Side-chain replacements in a minibinder against an FkbM family methyltransferase

The surface covered by the binder comprised a helix, neighbouring strands and a proline-rich loop of an FkbM family methyltransferase from an Acidimicrobiales bacterium. It was largely hydrophobic, with a few polar and charged side chains, and the 63-residue minibinder lay across it as two helices. All structures and binding changes were computed by a model that judged each variant's interface, and none was measured.

Target sequence: MDRWTPKRMKYLKRRLGLNPRTILDVGVARGTPTLYEAFPNKRYLLIEPLDVYADAIETIVENHHATWIRKAAGAAPGNLQFHHDVAKPALSSFHDKTPLEGSSGDVRTVDVEVDTLDNIVASTSVRGPFGLKIDTEGHELDVLRGATNVLKDTEFIVAEVSVSRRFEGGYAFSEFIAECAANGFHLVDVLKIAPNRLDGPPPKFMDLFFAKKRWDADATGG

Starting binder sequence: MTKKEEREKLEKRFKKILDEMKEEFKKSGGNEKKLKKAFKKFREEFVEFANDLETLELEEKKE

The two are predicted to dock like this:
């Protein structure tokens, strides 16, 4: 079942005593309403490089205490090409017989400015403690590697993590877990498995919740 | 066993956990209660796997 819900996030917030001052929403796209509902009245940095999402993001800025950072977060400053699939399902099914040669699917290449989360946060007035959400289509490990200082003051990470190498040059699932561990973060919960189909292939990615405090608050007597 | 061999064993274990989850989801036949049980079982096994991987990584950093 999909547990990426406001109810579940509010439960984790209360159980772990989470109280970030600022939430870093990396890979915003059209928004992360589950996060905004579970952590109302917080400061948000919306880190999203693609202008195609401007209308949605500007609505979030108008309705929340949020700032839009028009950059991708990564391991080092630079520029990257981002491959963005905007194909409709109907177009996809129309091309199911033409496997892979980059046929229609309306995949677009966009050059985006990249910076580290450390630099991004330092360029603003926001302050920790932080909550961190990562959904960057295969660049999740790079986000962590650029966040060495931010992670010292971060209470939780919720991330969409690849369980297989879906992208050329991508990371192994174990590398992401290891990077979290090196920064003191433990896996607390599996919020979502995708795809979540009964007759489908193995999962390609999962939404994972990490925190510095372990999941054992109920075991006070040991 | 070397740390590399231990990591390889953990990766095989992860693959096995994923395969078992796929079979349990298939067996559920779309039944919501069975899906919740299958997901709960997978979540518990996966968290244990992640904790074991975490332990191995922290031991490697001490070397």
């Amino acid at each position: 079942m999909d547990r990426w819900t406001p109810k579940r996030m509010k439960y984790l917030k209360r159980r772990l005593g989470l109280n970030p001052r600022t939430i870093l929403d990396v890979g915003v796209a059209r928004g992360t309403p589950t996060l905004y509902e579970a952590f109302p009245n917080k400061r948000y940095l919306l880190i999203e490089p693609l202008d195609v999402y401007a209308d949605a993001i500007e609505t979030i800025v108008e309705n929340h205490h949020a700032t839009w950072i028009r950059k991708a977060a990564g391991a080092a400053p630079g520029n990257l090409q981002f491959h963005h699939d905007v194909a409709k399902p109907a177009l996809s099914s129309f091309h199911d017989k033409t496997p892979l040669e980059g046929s229609s699917g309306d995949v677009r290449t966009v050059d985006v400015e990249v910076d580290t989360l450390d630099n991004i946060v330092a360029s603003t007035s926001v302050r920790g403690p932080f909550g961190l959400k990562i959904d960057t289509e295969g660049h999740e490990l790079d986000v962590l590697r650029g966040a060495t200082n931010v992670l010292k003051d971060t209470e939780f990470i919720v991330a969409e993590v690849s369980v297989s190498r879906r992208f050329e040059g991508g990371y192994a699932f174990s590398e992401f877990i290891a990077e979290c561990a090196a920064n003191g973060f433990h896996l607390v919960d599996v919020l979502k498995i995708a795809p979540n189909r009964l007759d489908g292939p193995p999962p390609k990615f999962m939404d994972l919740f990490f925190a510095k405090k372990r999941w054992d608050a109920d075991a006070t007597g040991g | 066993m070397t740390k590399k061999e231990e990591r390889e064993k953990l990766e095989k274990r992860f693959k096995k956990i994923l395969d078992e989850m796929k079979e349990e989801f298939k067996k559920s036949g779309g039944n919501e209660k069975k899906l919740k049980k299958a997901f709960k079982k997978f979540r518990e096994e996966f968290v244990e796997f992640a904790n074991d991987l975490e332990t191995l990584e922290l031991e490697e950093k001490k070397e």

The binder's second helix supplied most of the starting contacts, from Phe39, Phe42 and Phe46 around the target's Val190, Ile193 and Met206 to Leu53, Glu54 and Glu57 along the target's helix. Each mutant was made from, and compared with, the best design so far, termed the incumbent, and its replacements were kept only if predicted binding improved.

The first mutant changed phenylalanine 14 to leucine, leucine 18 to phenylalanine and phenylalanine 25 to leucine, and predicted binding was essentially unchanged. Within the first helix, Leu14 still met the target's Phe173 and added Phe167, Phe18 reached the target's Phe167 and Met206, and Leu25 gave up target Ile193. Gains and losses may have cancelled.

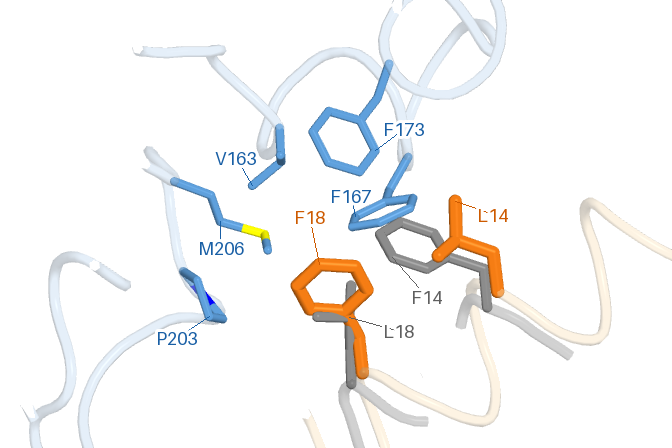
Phenylalanine 14 to leucine and leucine 18 to phenylalanine, with old side chains gray, new ones orange, and target residues including Phe167, Phe173 and Met206 blue. Only one of the repeated predictions is pictured each time, with dashes for its possible hydrogen bonds; the text goes by what most predictions agree on, which may be fewer bonds.

Replacing phenylalanine 39 with tyrosine and leucine 53 with phenylalanine likely left complex formation unaffected. On the second helix, Tyr39 held the target's Ile193 but exchanged Arg3 and Val190 for Met1, while Phe53 added target Ala178. The extra bulk brought no evident benefit.

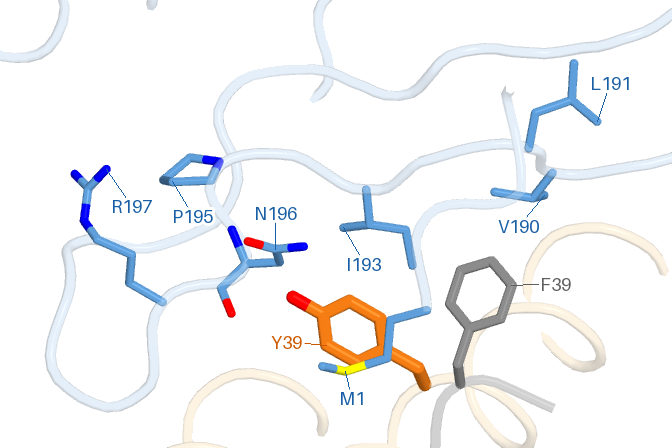
Phenylalanine 39 to tyrosine, beside target Met1, Val190 and Ile193.

Computed against the incumbent, leucine 35 to valine was flat for binding. The shorter second-helix side chain no longer reached the target's Leu198, which suggested that this contact was dispensable.

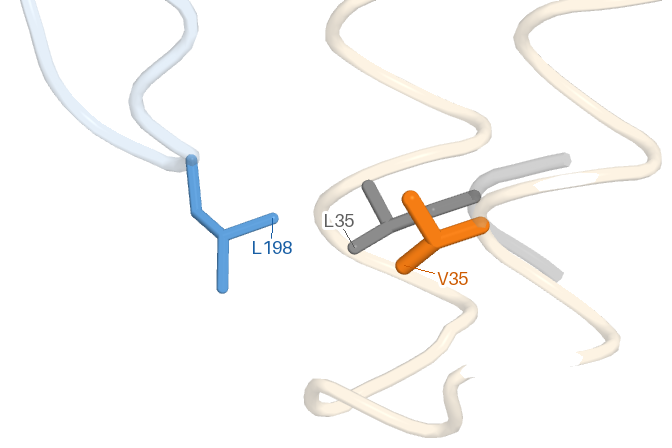
Leucine 35 to valine, with target Leu198.

Changing glutamate 54 to tyrosine was predicted to strengthen binding, and this mutant became the incumbent. The glutamate, late in the second helix, had rested on the target's Ala181 and His186, with a hydrogen bond to His186 and a salt bridge to Arg214. Tyrosine forfeited the salt bridge but kept the other interactions and extended over target Gly184 and Phe185. A glycine leaves backbone accessible to a flat ring, and covering it probably outweighed the lost ion pair.

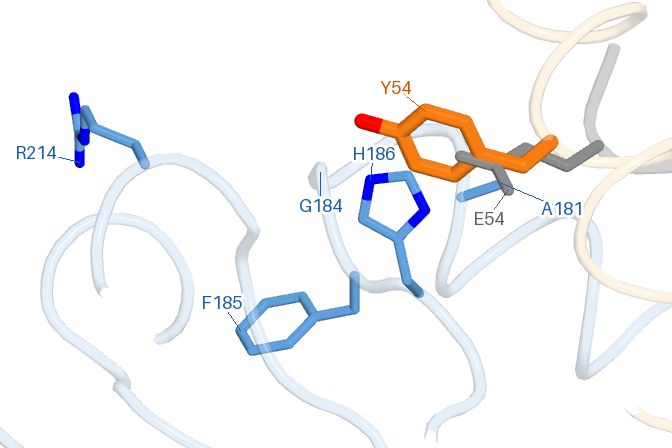
Glutamate 54 to tyrosine, among target Ala181, Gly184, Phe185, His186 and Arg214.

With arginine 7 to tryptophan, phenylalanine 46 to glutamate and lysine 61 to asparagine, predicted binding was greatly weakened. Arg7 had made no stable contact, Phe46 had lain against the target's Ile193 and Met206, and Lys61 had hydrogen-bonded to the backbone of target Ala182. The mutant could not be placed reliably, so its contacts were unknown. Burying a charge at position 46 was a plausible penalty, but the three effects could not be separated.

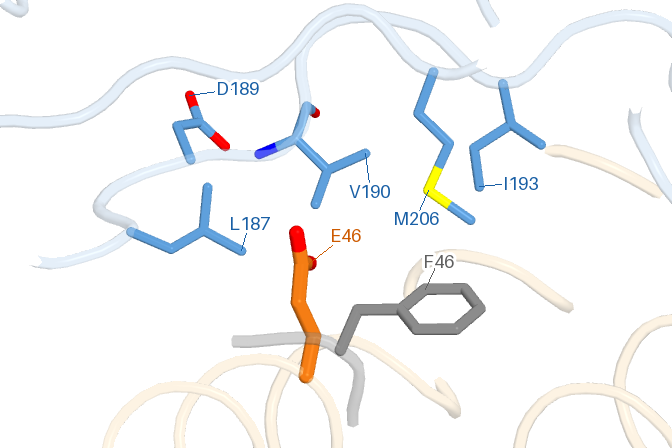
Phenylalanine 46 to glutamate, superimposed on the earlier design's pose, near target Val190, Ile193 and Met206.

Lysine 61 to isoleucine likely disfavored complex formation. Isoleucine cannot donate the side-chain hydrogen bond that lysine, near the binder's C terminus, had made to the target's Ala182 backbone. That loss may have mattered, although the mutant's position on the target was too uncertain to confirm it.

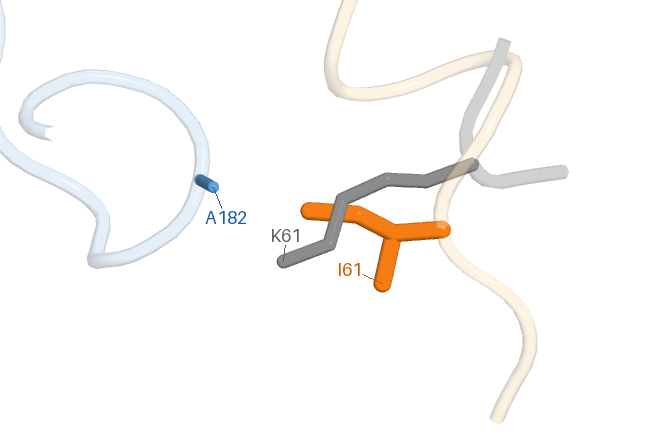
Lysine 61 to isoleucine, with target Ala182.

The computed outcome of phenylalanine 46 to valine was strongly positive for binding, and the replacement was carried forward. In the middle of the second helix, valine settled against the target's Phe173 and Val190, while the binder's Phe42 took over the old ring's contacts with target Ile193 and Met206. The large ring had perhaps crowded this hydrophobic patch, so that a smaller branched residue let the helix sit better.

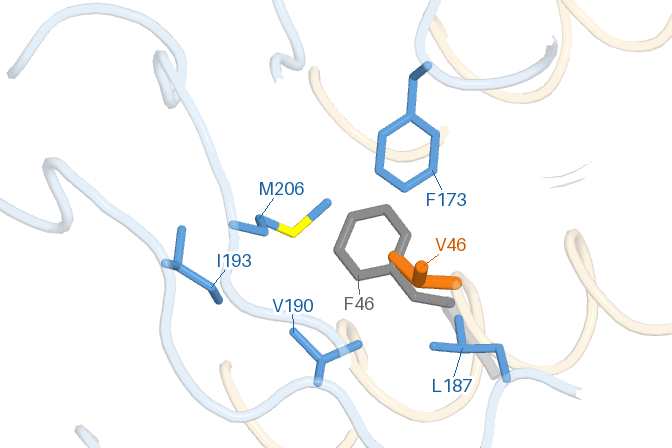
Phenylalanine 46 to valine, amid target Phe173, Val190, Ile193 and Met206.

Together, methionine 21 to lysine, glycine 29 to phenylalanine and arginine 43 to lysine weakened modelled binding. Lys21 stayed on the target's Pro203 and hydrogen-bonded to the Pro201 backbone, while Phe29, in the binder's loop, only grazed target Leu198, as glycine had. Lys43 exchanged an approach to the target's like-charged Arg3 for a salt bridge with Asp2. These apparently favorable contacts did not explain the decline.

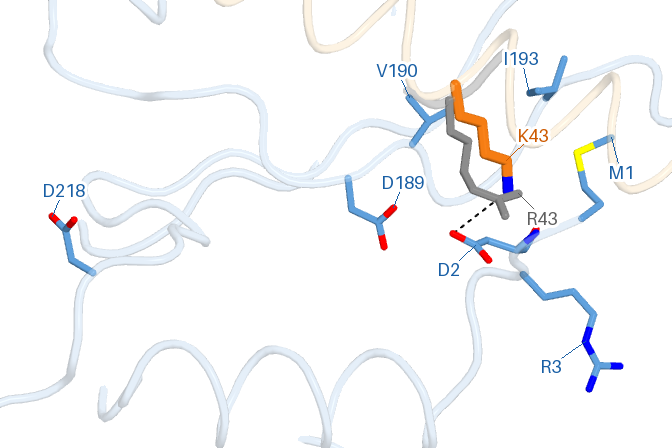
Arginine 43 to lysine, near target Asp2, Arg3, Val190 and Ile193.

For phenylalanine 25 to histidine with glycine 29 to valine, predicted binding remained level with the incumbent. His25 retained the target's Leu198 and added Arg197 and Asp199, but Val29 made no lasting contact and the binder's Met21 left target Pro203. Wider contact with this part of the target's loop yielded no net advantage.

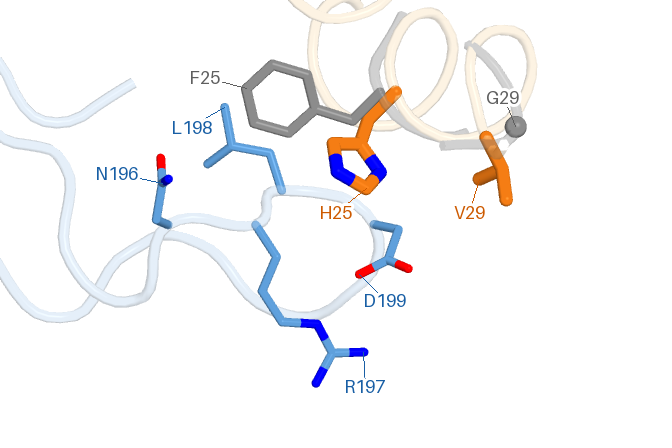
Phenylalanine 25 to histidine and glycine 29 to valine, beside target Arg197, Leu198 and Asp199.

Tyrosine 54 to histidine was expected to leave complex formation much as it was. Histidine still covered the target's Ala181, Gly184 and His186, and hydrogen-bonded to the Phe185 backbone instead of His186. Either polar ring therefore seemed to suit the site, and tyrosine was retained.

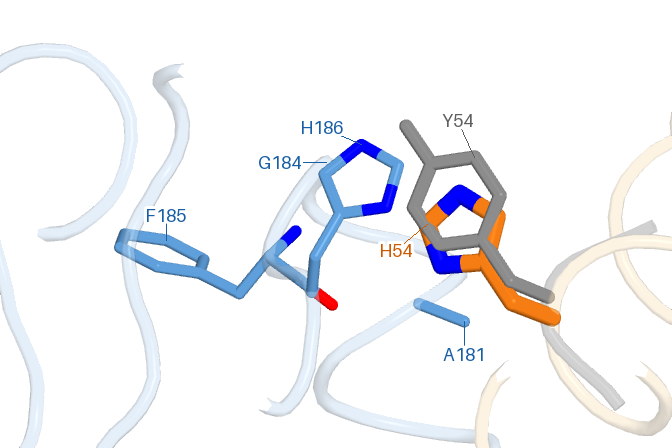
Tyrosine 54 to histidine, with target Ala181, Gly184, Phe185 and His186.

Set against the incumbent, phenylalanine 25 to valine gave a neutral computed outcome. Valine touched the target's Leu198 as phenylalanine had, implying that this contact did not require an aromatic ring.

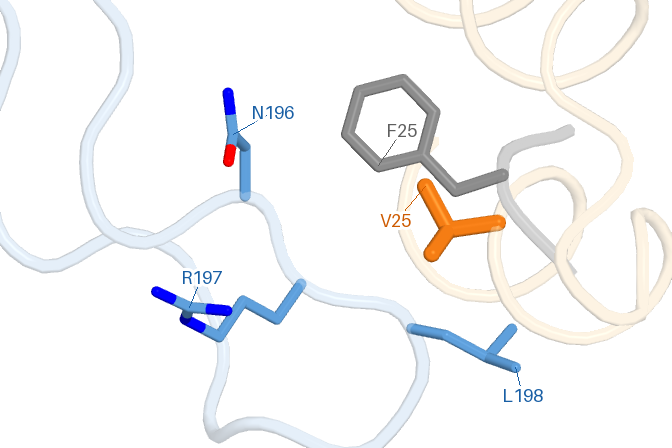
Phenylalanine 25 to valine, near target Asn196, Arg197 and Leu198.

Leucine 18 to alanine with valine 46 to threonine strengthened predicted binding, and both were kept. Position 18 shifted from the target's Val163 to Pro203, and the binder's Phe25 gained target Asn196, Arg197 and Pro201. Threonine, similar in shape to valine, preserved the contacts with target Phe173 and Val190. The smaller alanine may have let the first helix approach the target's loop, although neither replacement was tested alone.

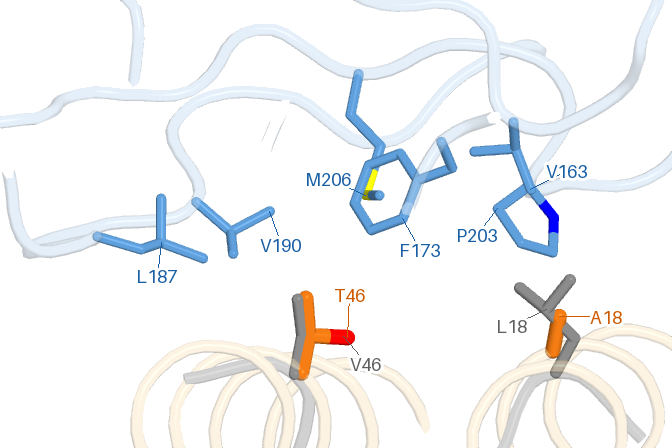
Leucine 18 to alanine and valine 46 to threonine, with target Val163, Phe173, Val190 and Pro203.

With lysine 15 to glutamate, valine 47 to leucine and glutamate 57 to valine, predicted binding improved, and all three passed into the incumbent. Position 15 had no persistent target contact before or after. Leu47 extended from the target's Leu187 along the strand to Val188, Asp189 and Val190, and Val57 added target Ala182 to Ala178 and Ala181. Longer reach along the strand and a nonpolar partner for the alanines were both plausible contributors.

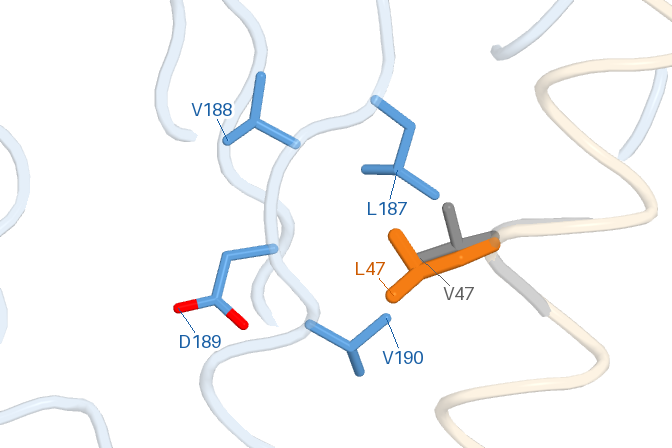
Valine 47 to leucine, alongside target Leu187, Val188, Asp189 and Val190.

Asparagine 51 to phenylalanine likely had little effect on complex formation. The ring met the target's Arg214, where asparagine had lacked a regular partner, but the binder's Glu44 came near the like-charged target Asp218. Repulsion may have offset the added packing.

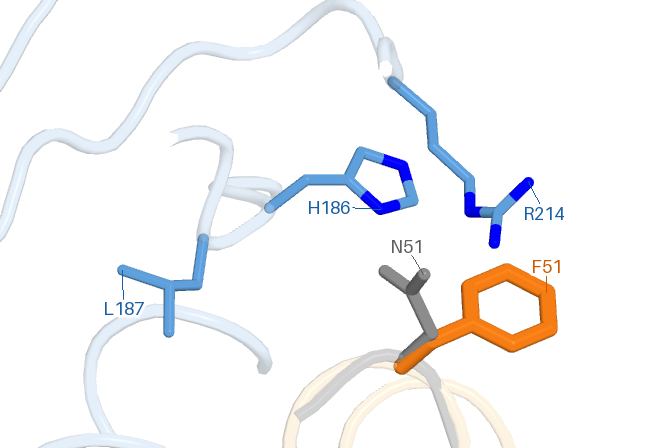
Asparagine 51 to phenylalanine, near target His186, Leu187 and Arg214.

The computed outcome for glutamate 11 to lysine, phenylalanine 39 to tryptophan and valine 57 to histidine was strongly negative. Lys11 lost the hydrogen bond to the target's Ser174. Trp39 kept target Ile193 but traded Pro202 for Met1, Asn196 and Pro203, while the binder's Ala18 and Phe42 lost their hold on that last proline. His57 hydrogen-bonded to the target's Ala181 backbone but left Ala178. The bulky indole may have displaced its neighbours, although any of the three could have been responsible.

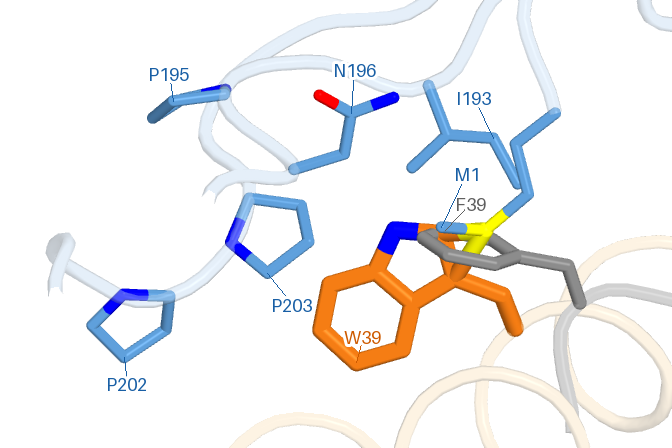
Phenylalanine 39 to tryptophan, among target Met1, Ile193, Asn196, Pro202 and Pro203.

Leucine 35 to threonine with leucine 58 to glutamine left modelled binding about the same. Neither leucine had engaged the target consistently in the incumbent. Thr35 merely brushed target Asn196, Gln58 hydrogen-bonded to the target's Ala181 backbone, and the binder's Ala18 lost target Pro203. A hydrogen bond at the rim, in competition with water, may have been worth little.

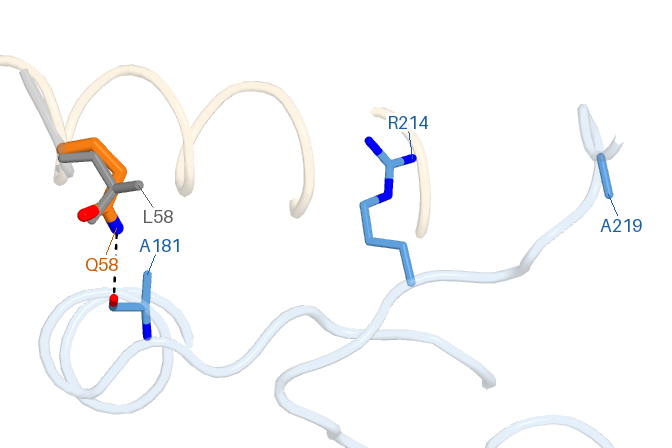
Leucine 58 to glutamine, with target Ala181, Arg214 and Ala219.

The best design overall thus carried Glu15, Ala18, Thr46, Leu47, Tyr54 and Val57. It was predicted to bind far better than the starting binder, and its interface was modelled with confidence.

Final binder sequence: MTKKEEREKLEKRFEKIADEMKEEFKKSGGNEKKLKKAFKKFREETLEFANDLYTLVLEEKKE

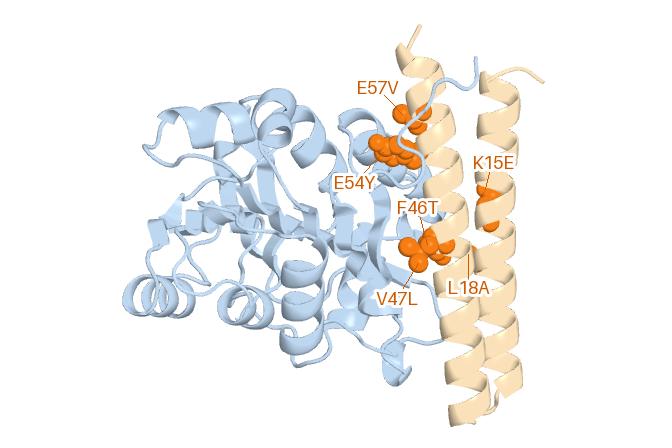
The whole final complex, with the target pale blue, the binder pale orange and side chains that differ from the start as orange spheres.

The predictions favored a closely fitted, mostly hydrophobic second helix. The binder's Phe39 and Phe42 covered the target's Ile193 and nearby prolines, with a small branched residue at position 46, valine or threonine, against target Val190. A ring able to hydrogen-bond, tyrosine or histidine, suited position 54 over the target's Gly184 and His186. Leucine at 47 along the target's strand, valine at 57 on its helical alanines and alanine at 18 by its proline-rich loop were also favored, though only in combinations.

The predictions argued against phenylalanine at binder position 46 and isoleucine in place of Lys61. Less certainly, because other replacements accompanied them, they discouraged a charge at 46, tryptophan at 39, histidine at 57 and loss of the hydrogen bond from Glu11 to target Ser174. Positions 25, 35, 51 and 58 tolerated change without predicted gain, so the models favored side chains sized to the central patch over additional contacts at its edge.